Student: The target is a Fur family peroxide stress response regulator from Eubacteriales, possibly just one domain of it: MVQTKQRQLILEAVRATNSHPTADELFQMIRRKLPTISLATVYRNLNFLSDIGEIRKLSMPGMPDRFDWRLDPHDHMICDDCGQVVDFALSGDLKQQIAQACGAQVAGYTLVAHGTCAHCMEHKV

The starting design is a 66-residue minibinder: ELRINARSTRTKNGIIIIFLVIVGGYSDFFYFYVDDDASDEEVDRKFRREFRRFMRRFLRRYGLLR

Co-folded model of the target and the binder:
């Protein structure tokens, strides 16, 4: 794989945080080191890195895409109250369960839950 | 104050990147095509040109020019 200075900086920025940043947030971080870079280049490289499996892209309708450097099988819950992204993993092989249920070969799936995170549940009155 | 959300859609030999620009309570979008073979420098140059044109029109339309 051909690695550019821009792509390496983008990958490093994603790996530097567990906040699941958006492309705009990553762009703000990166332009401090590379002022000539554009959001378009950042976003295109994020998509490329996601497509080749170096990072994960988190998409939800009506929300900006977010990016996660962790590649272990896991899913995400978004807190409706504070916006925190909570990582979780279901036991078992959900991909295979879907394939068996619909009688098809499943290439992938997206699961994003929403609700109230543990922190917000403890502080609600 | 200024937020930009990016999305893309696949074409045969490239992608269309769509930028939703949000300033306060106002939003609008612009887009352009990026060939799969385009260099990062070409993409940066195209973005700066299209963003400048868009922002001038956007700020004028909503009275946000300083």
């Amino acid at each position: 794989m051909v690695q550019t200075k821009q792509r390496q900086l983008i990958l490093e920025a994603v790996r530097a945080t567990n906040s699941h940043p958006t492309a705009d947030e990553l762009f703000q971080m990166i332009r401090r080191k590379l002022p000539t870079i554009s959001l378009a280049t950042v976003y295109r490289n994020l998509n490329f890195l996601s497509d080749i499996g170096e990072i994960r892209k988190l998409s939800m309708p009506g929300m900006p895409d977010r990016f996660d450097w962790r590649l272990d099988p896991h899913d995400h819950m978004i807190c409706d109250d504070c916006g925190q992204v909570v990582d979780f993993a279901l036991s078992g092989d959900l991909k295979q369960q879907i394939a068996q249920a619909c009688g098809a070969q499943v290439a992938g799936y997206t699961l994003v839950a929403h609700g109230t995170c543990a922190h917000c549940m403890e502080h609600k009155v | 104050e200024l937020r930009i959300n990016a999305r893309s859609t696949r074409t045969k030999n490239g992608i269309i990147i769509i930028f939703l620009v949000i300033v306060g309570g106002y939003s609008d979008f612009f887009y352009f095509y990026v060939d799969d073979d385009a260099s990062d420098e070409e993409v940066d140059r195209k973005f700066r040109r299209e963003f400048r044109r868009f922002m001038r029109r956007f700020l004028r339309r909503y009275g946000l020019l300083r």

Where do they meet?

Tutor: Mainly along target residues T36 to N47, a loop and helix, with the target's P64 and D65 nearby. The binder covers this site with three strands and a helix. All structures and binding effects here come from evaluating computer models, not from measurement. Each design is compared with the incumbent, the best so far.

Student: Is this binder improved by A6L/V43I?

Tutor: It appears not; predicted binding worsens greatly. The binder's A6, on the first strand, rests against target Y43, and its helix residue V43 against target A40. With both enlarged, no reliable binding arrangement emerges. Crowding is plausible, but either substitution could be responsible.

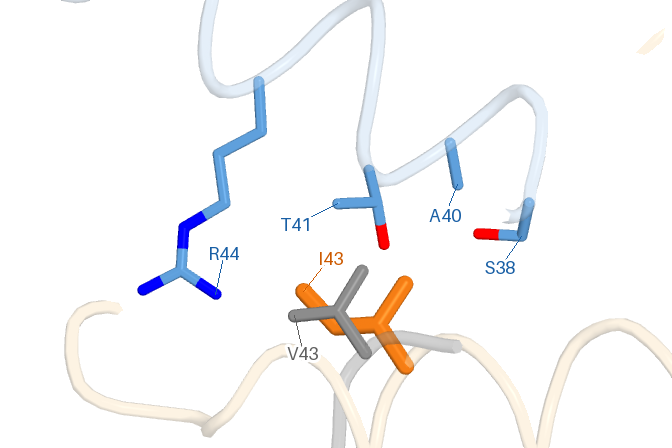
V43I near target S38, A40, T41 and R44, with the old side chain gray, the new one orange and target residues blue. The close-ups each come from a single predicted structure, whose polar contacts are dashed; the text goes by what most predictions agree on, which may be fewer bonds.

Student: After F47Y, how well does it bind?

Tutor: Probably better than before, so this becomes the incumbent. Tyrosine keeps the helix's aromatic packing on target S38, L39 and A40. Its hydroxyl finds no new hydrogen bond, and the binder's F32 and D40 each lose a contact, so the interactions leave the gain unexplained.

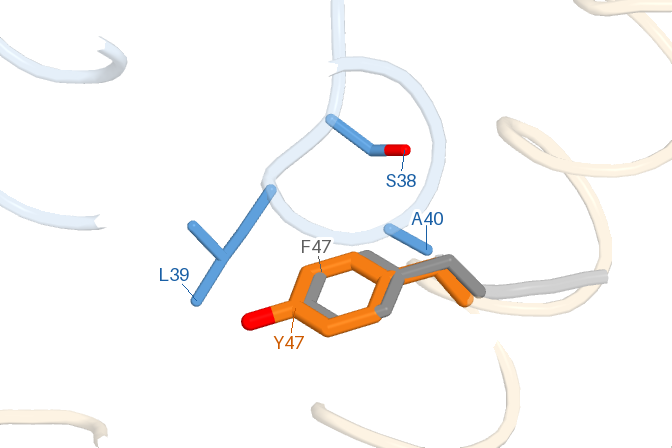
F47Y beside target S38, L39 and A40.

Student: Does E1S/D35A favour binding or disfavour it?

Tutor: Favours it, by prediction, and both substitutions carry forward. Binder position 1 has no lasting target contact either way. On the third strand, D35 only grazes target R44, whereas A35 hydrogen-bonds to it through the backbone. The binder's S8 also gains packing and a hydrogen bond with target Y43. These gains may explain the result, though neither substitution is isolated.

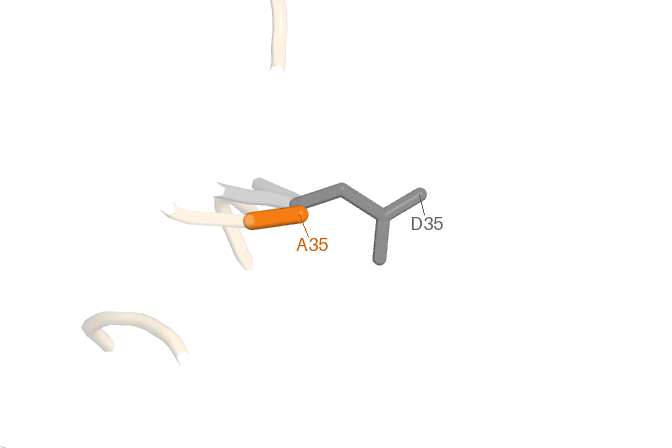
D35A, with no target residue close enough to be drawn.

Student: Does I4K/V43T improve the binder?

Tutor: It appears not; predicted binding is far worse. The binder's I4, on the first strand, and V43 make hydrophobic contacts with target L39 and A40, respectively. With a charged and a polar replacement, the complex becomes uncertain. Burying such groups may be costly, but their effects cannot be separated.

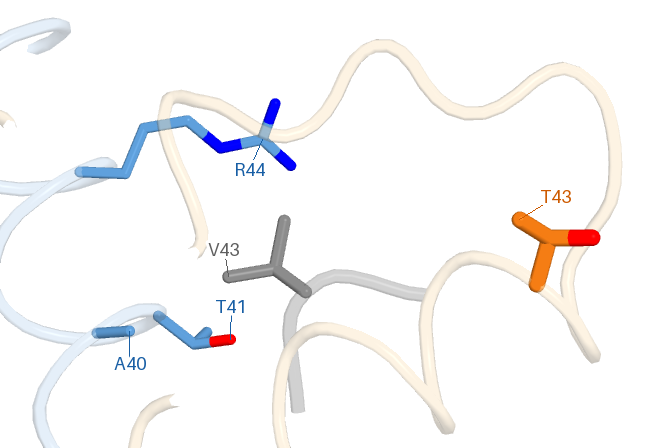
V43T laid onto the earlier design's pose, near target A40, T41 and R44.

Student: How well does it bind after F19Y/Y47I?

Tutor: Probably much less well. The binder's F19, on the second strand, and Y47 both cover target L39 and A40. One gains a hydroxyl and the other loses its ring, and the model finds no convincing fit. Either change might disrupt that shared nonpolar patch.

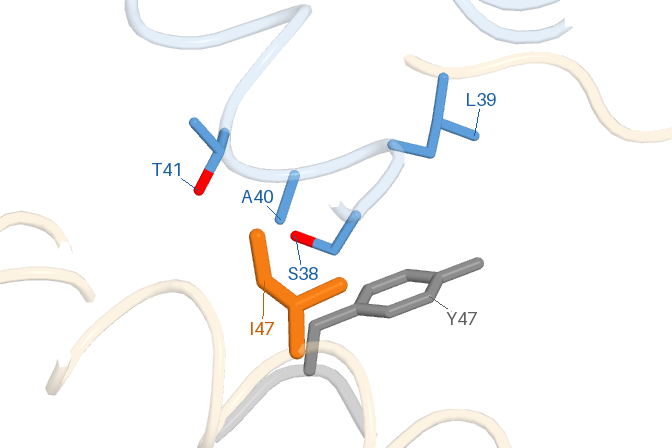
Y47I laid onto the earlier design's pose, near target S38, L39, A40 and T41.

Student: Is I4N/S8T favourable or unfavourable?

Tutor: Strongly unfavourable, the prediction says. Asparagine replaces the hydrophobic side chain against target L39. Threonine adds a methyl where the binder's S8, on the first strand, hydrogen-bonds to target Y43 and N47. No dependable placement results, and the pairing hides which substitution matters.

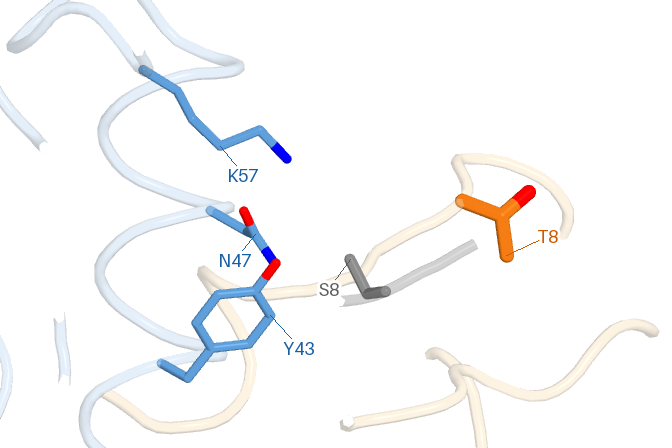
S8T laid onto the earlier design's pose, near target Y43, N47 and K57.

Student: Is the binder improved by S8V alone?

Tutor: It appears not; computed binding falls sharply. Valine packs on target N47 but loses serine's hydrogen bonds to both Y43 and N47. Other contacts rearrange too, with the binder's I17 moving from target Y43 to A40. I infer that this position suits a small hydroxyl-bearing side chain, and that branching may fit poorly.

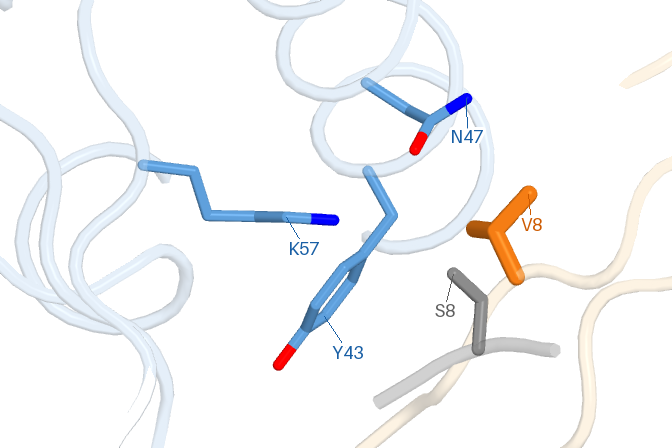
S8V beside target Y43, N47 and K57.

Student: After I15Q/F32V/V43A, how well does it bind?

Tutor: Probably far less well. Binder position 15, on the second strand, brushes target R44 and N47 either way. Shrinking F32, on the third strand, removes a light touch on target A40, and A43 only skims the surface that valine packs against. The binder's S8 also loosens its hold on target Y43. Lost hydrophobic bulk may matter, but no single substitution can be blamed.

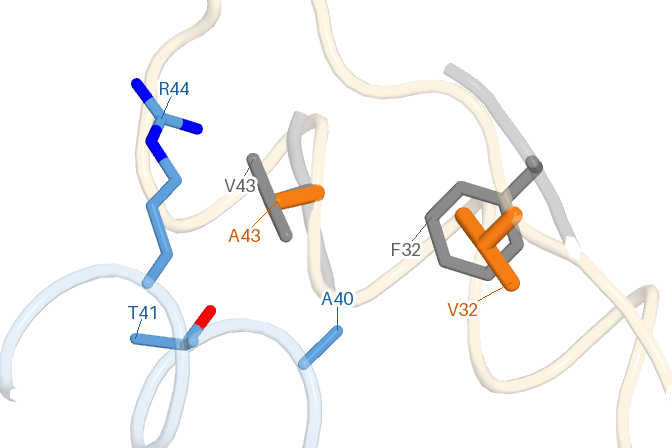
V43A and F32V near target A40, T41 and R44.

Student: Does A6G favour binding or disfavour it?

Tutor: Disfavours it heavily in the model. Glycine gains backbone hydrogen bonds to target Y43 and D65 but loses alanine's packing on Y43. The binder's S8 trades hydrogen bonds with Y43 for ones with target K57 and D65, and its Y47 leaves target L39. The missing methyl and added flexibility may let the strand shift, at a cost the new bonds cannot repay.

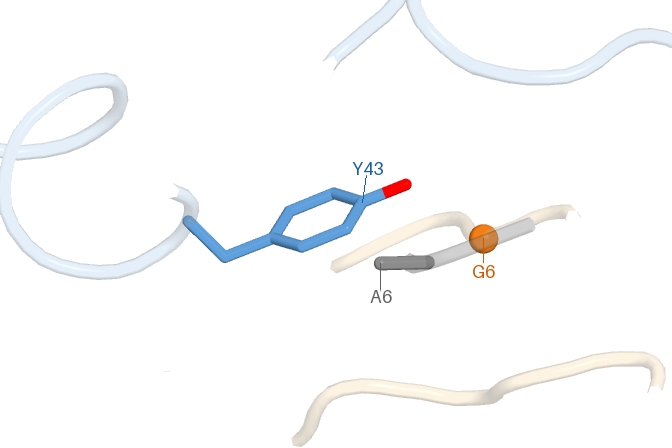
A6G beside target Y43.

Student: Does N5D improve it?

Tutor: It appears not; predicted binding hardly changes, and the incumbent stays. Both similarly shaped side chains pack from the first strand onto target P64. The binder's R7 loses its salt bridge to target D65, apparently at little cost.

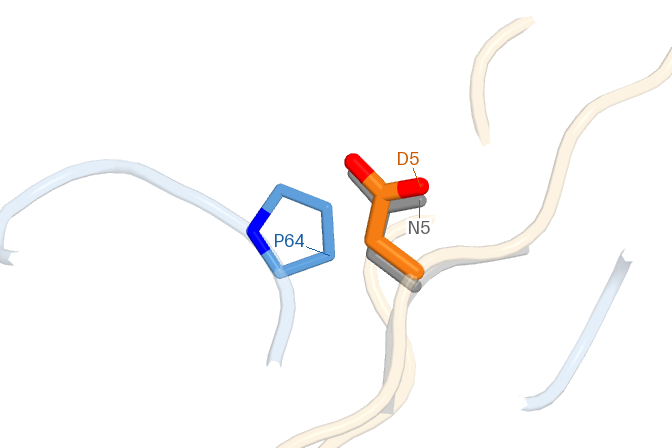
N5D beside target P64.

Student: And how well does it bind with R3N?

Tutor: Probably about as well as before, so R3 stays. Both residues, early in the first strand, make only glancing contact with target D24. Arginine forms no salt bridge there, which may be why its charge is dispensable.

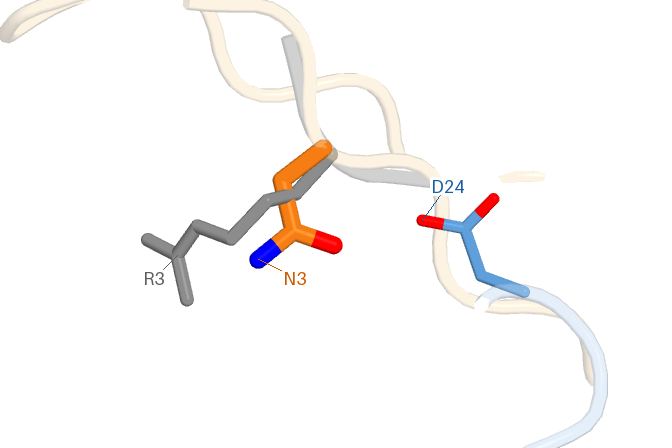
R3N beside target D24.

Student: Does F19R help binding or hinder it?

Tutor: It is predicted to hinder it severely. A flexible, charged side chain replaces the ring on target L39 and A40, and no trustworthy complex forms. This patch seems to need nonpolar cover, which is also consistent with the earlier design containing F19Y.

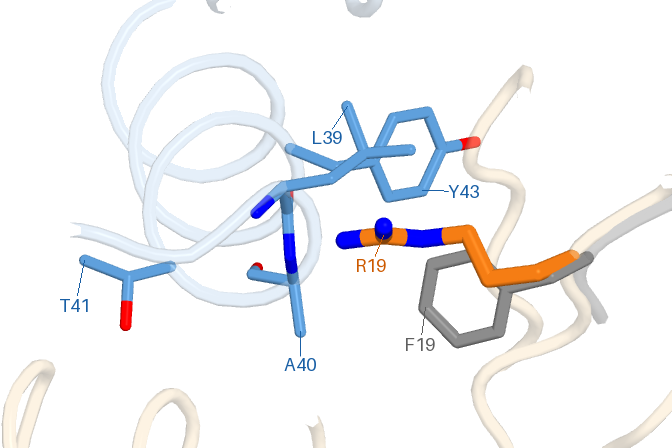
F19R laid onto the earlier design's pose, near target L39, A40, T41 and Y43.

Student: Is the binder improved by D44E?

Tutor: It appears not; modelled binding is much worse. From the binder's helix, aspartate hydrogen-bonds to target T41 and to both the side chain and backbone of S38. Glutamate packs on target I37, S38 and T41 but keeps only the T41 bond. The binder's S8, D40 and Y47 also lose contacts, although its R10 gains a salt bridge to target D51. The charge is unchanged, so the extra carbon probably spoils a precise fit at the start of the target helix.

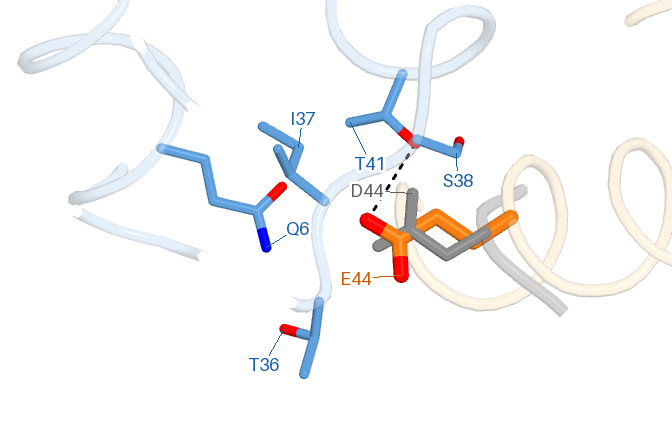
D44E near target Q6, T36, I37, S38 and T41.

Student: After R7Q, how well does it bind?

Tutor: Probably about as well as before, and the incumbent stands. From the first strand, arginine hydrogen-bonds to the backbone of target M60 and M63 and forms a salt bridge with D65. Glutamate's neutral relative, glutamine, merely grazes target Y43. Perhaps water competes so well for those polar groups that the bonds add little.

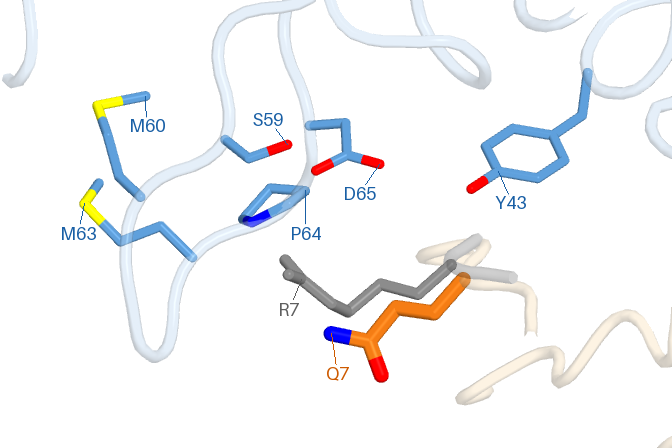
R7Q near target Y43, S59, M60, M63, P64 and D65.

Student: Does N5D/A6V/L59R favour binding or disfavour it?

Tutor: Favours it, according to the model, making this the new incumbent. Where alanine packs only on target Y43, V6 also reaches A23 and L39 and forms a backbone-to-backbone hydrogen bond with D65. Binder position 5 still rests on target P64, and position 59, in the helix, has no stable target contact either way. The binder's D40 gains a hydrogen bond to target Q6, while its R7 and S8 lose some polar contacts. Since N5D alone is neutral, valine filling a hydrophobic space is an attractive explanation, but it is not isolated.

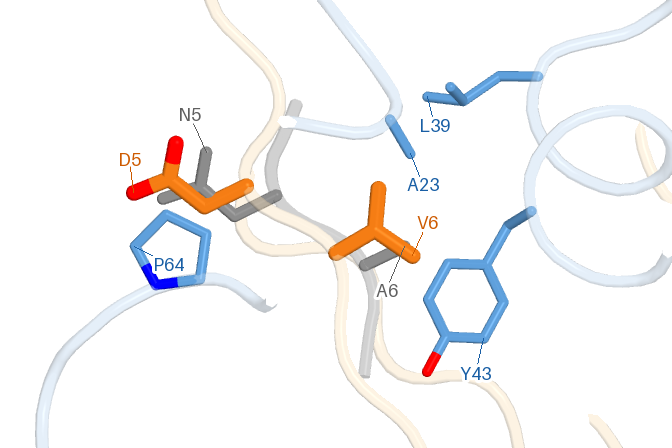
A6V and N5D near target A23, L39, Y43 and P64.

Student: Does F32P improve the binder?

Tutor: It appears not; predicted binding drops steeply. Proline loses phenylalanine's slight contact with target A40. Despite some new packing elsewhere, the binder's A35 and D40 lose their bonds to target R44, and D40 also loses target Q6. Proline lacks a backbone NH and may distort the third strand, while the missing ring may have supported the fold.

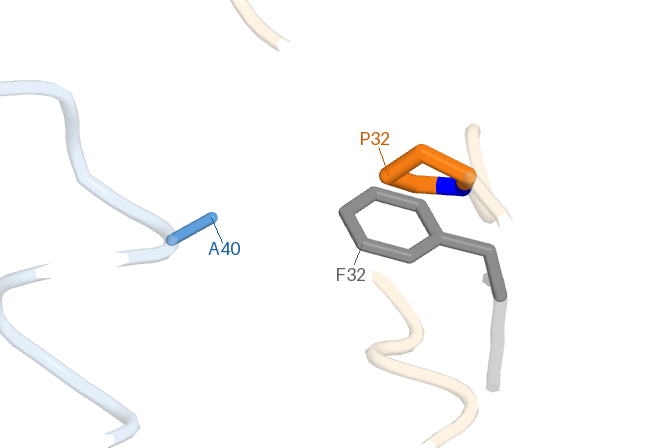
F32P near target A40.

Student: Which design is best overall?

Tutor: The one carrying E1S/N5D/A6V/D35A/F47Y/L59R, predicted to bind far better than the start, with a confidently modelled interface: SLRIDVRSTRTKNGIIIIFLVIVGGYSDFFYFYVADDASDEEVDRKYRREFRRFMRRFRRRYGLLR

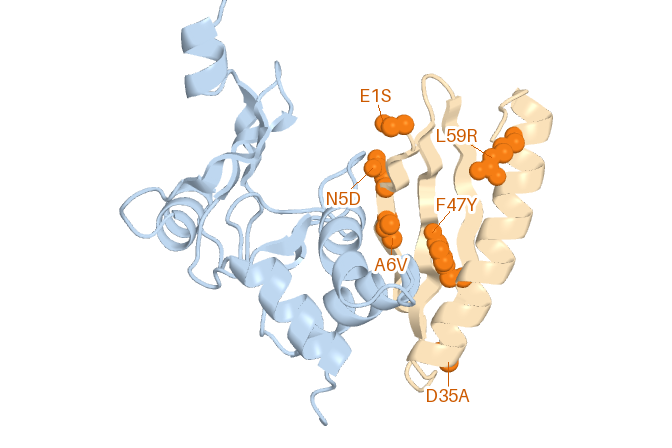
The final complex, with the target pale blue, the binder pale orange and side chains that differ from the start as orange spheres.

Student: What does this target want from a binder?

Tutor: The predictions favour nonpolar cover over target L39, A40 and Y43, supplied by the binder's I4, V6, I17, F19, V43 and Y47. Phenylalanine suits position 19, and tyrosine beats phenylalanine at 47. The evidence for I4, V6 and V43 comes from combined substitutions, and I17 is untested.

They also favour short, well-placed polar side chains: the binder's S8 against target Y43, and its D44 against target S38 and T41. Target R44 is held by the binder's D40 and the backbone of its A35 and A38. Binder positions 3, 5 and 7 tolerate the polar swaps tried.

The predictions argue against arginine at binder position 19, valine at 8, the longer glutamate at 44, and glycine at 6 or proline at 32 within the strands.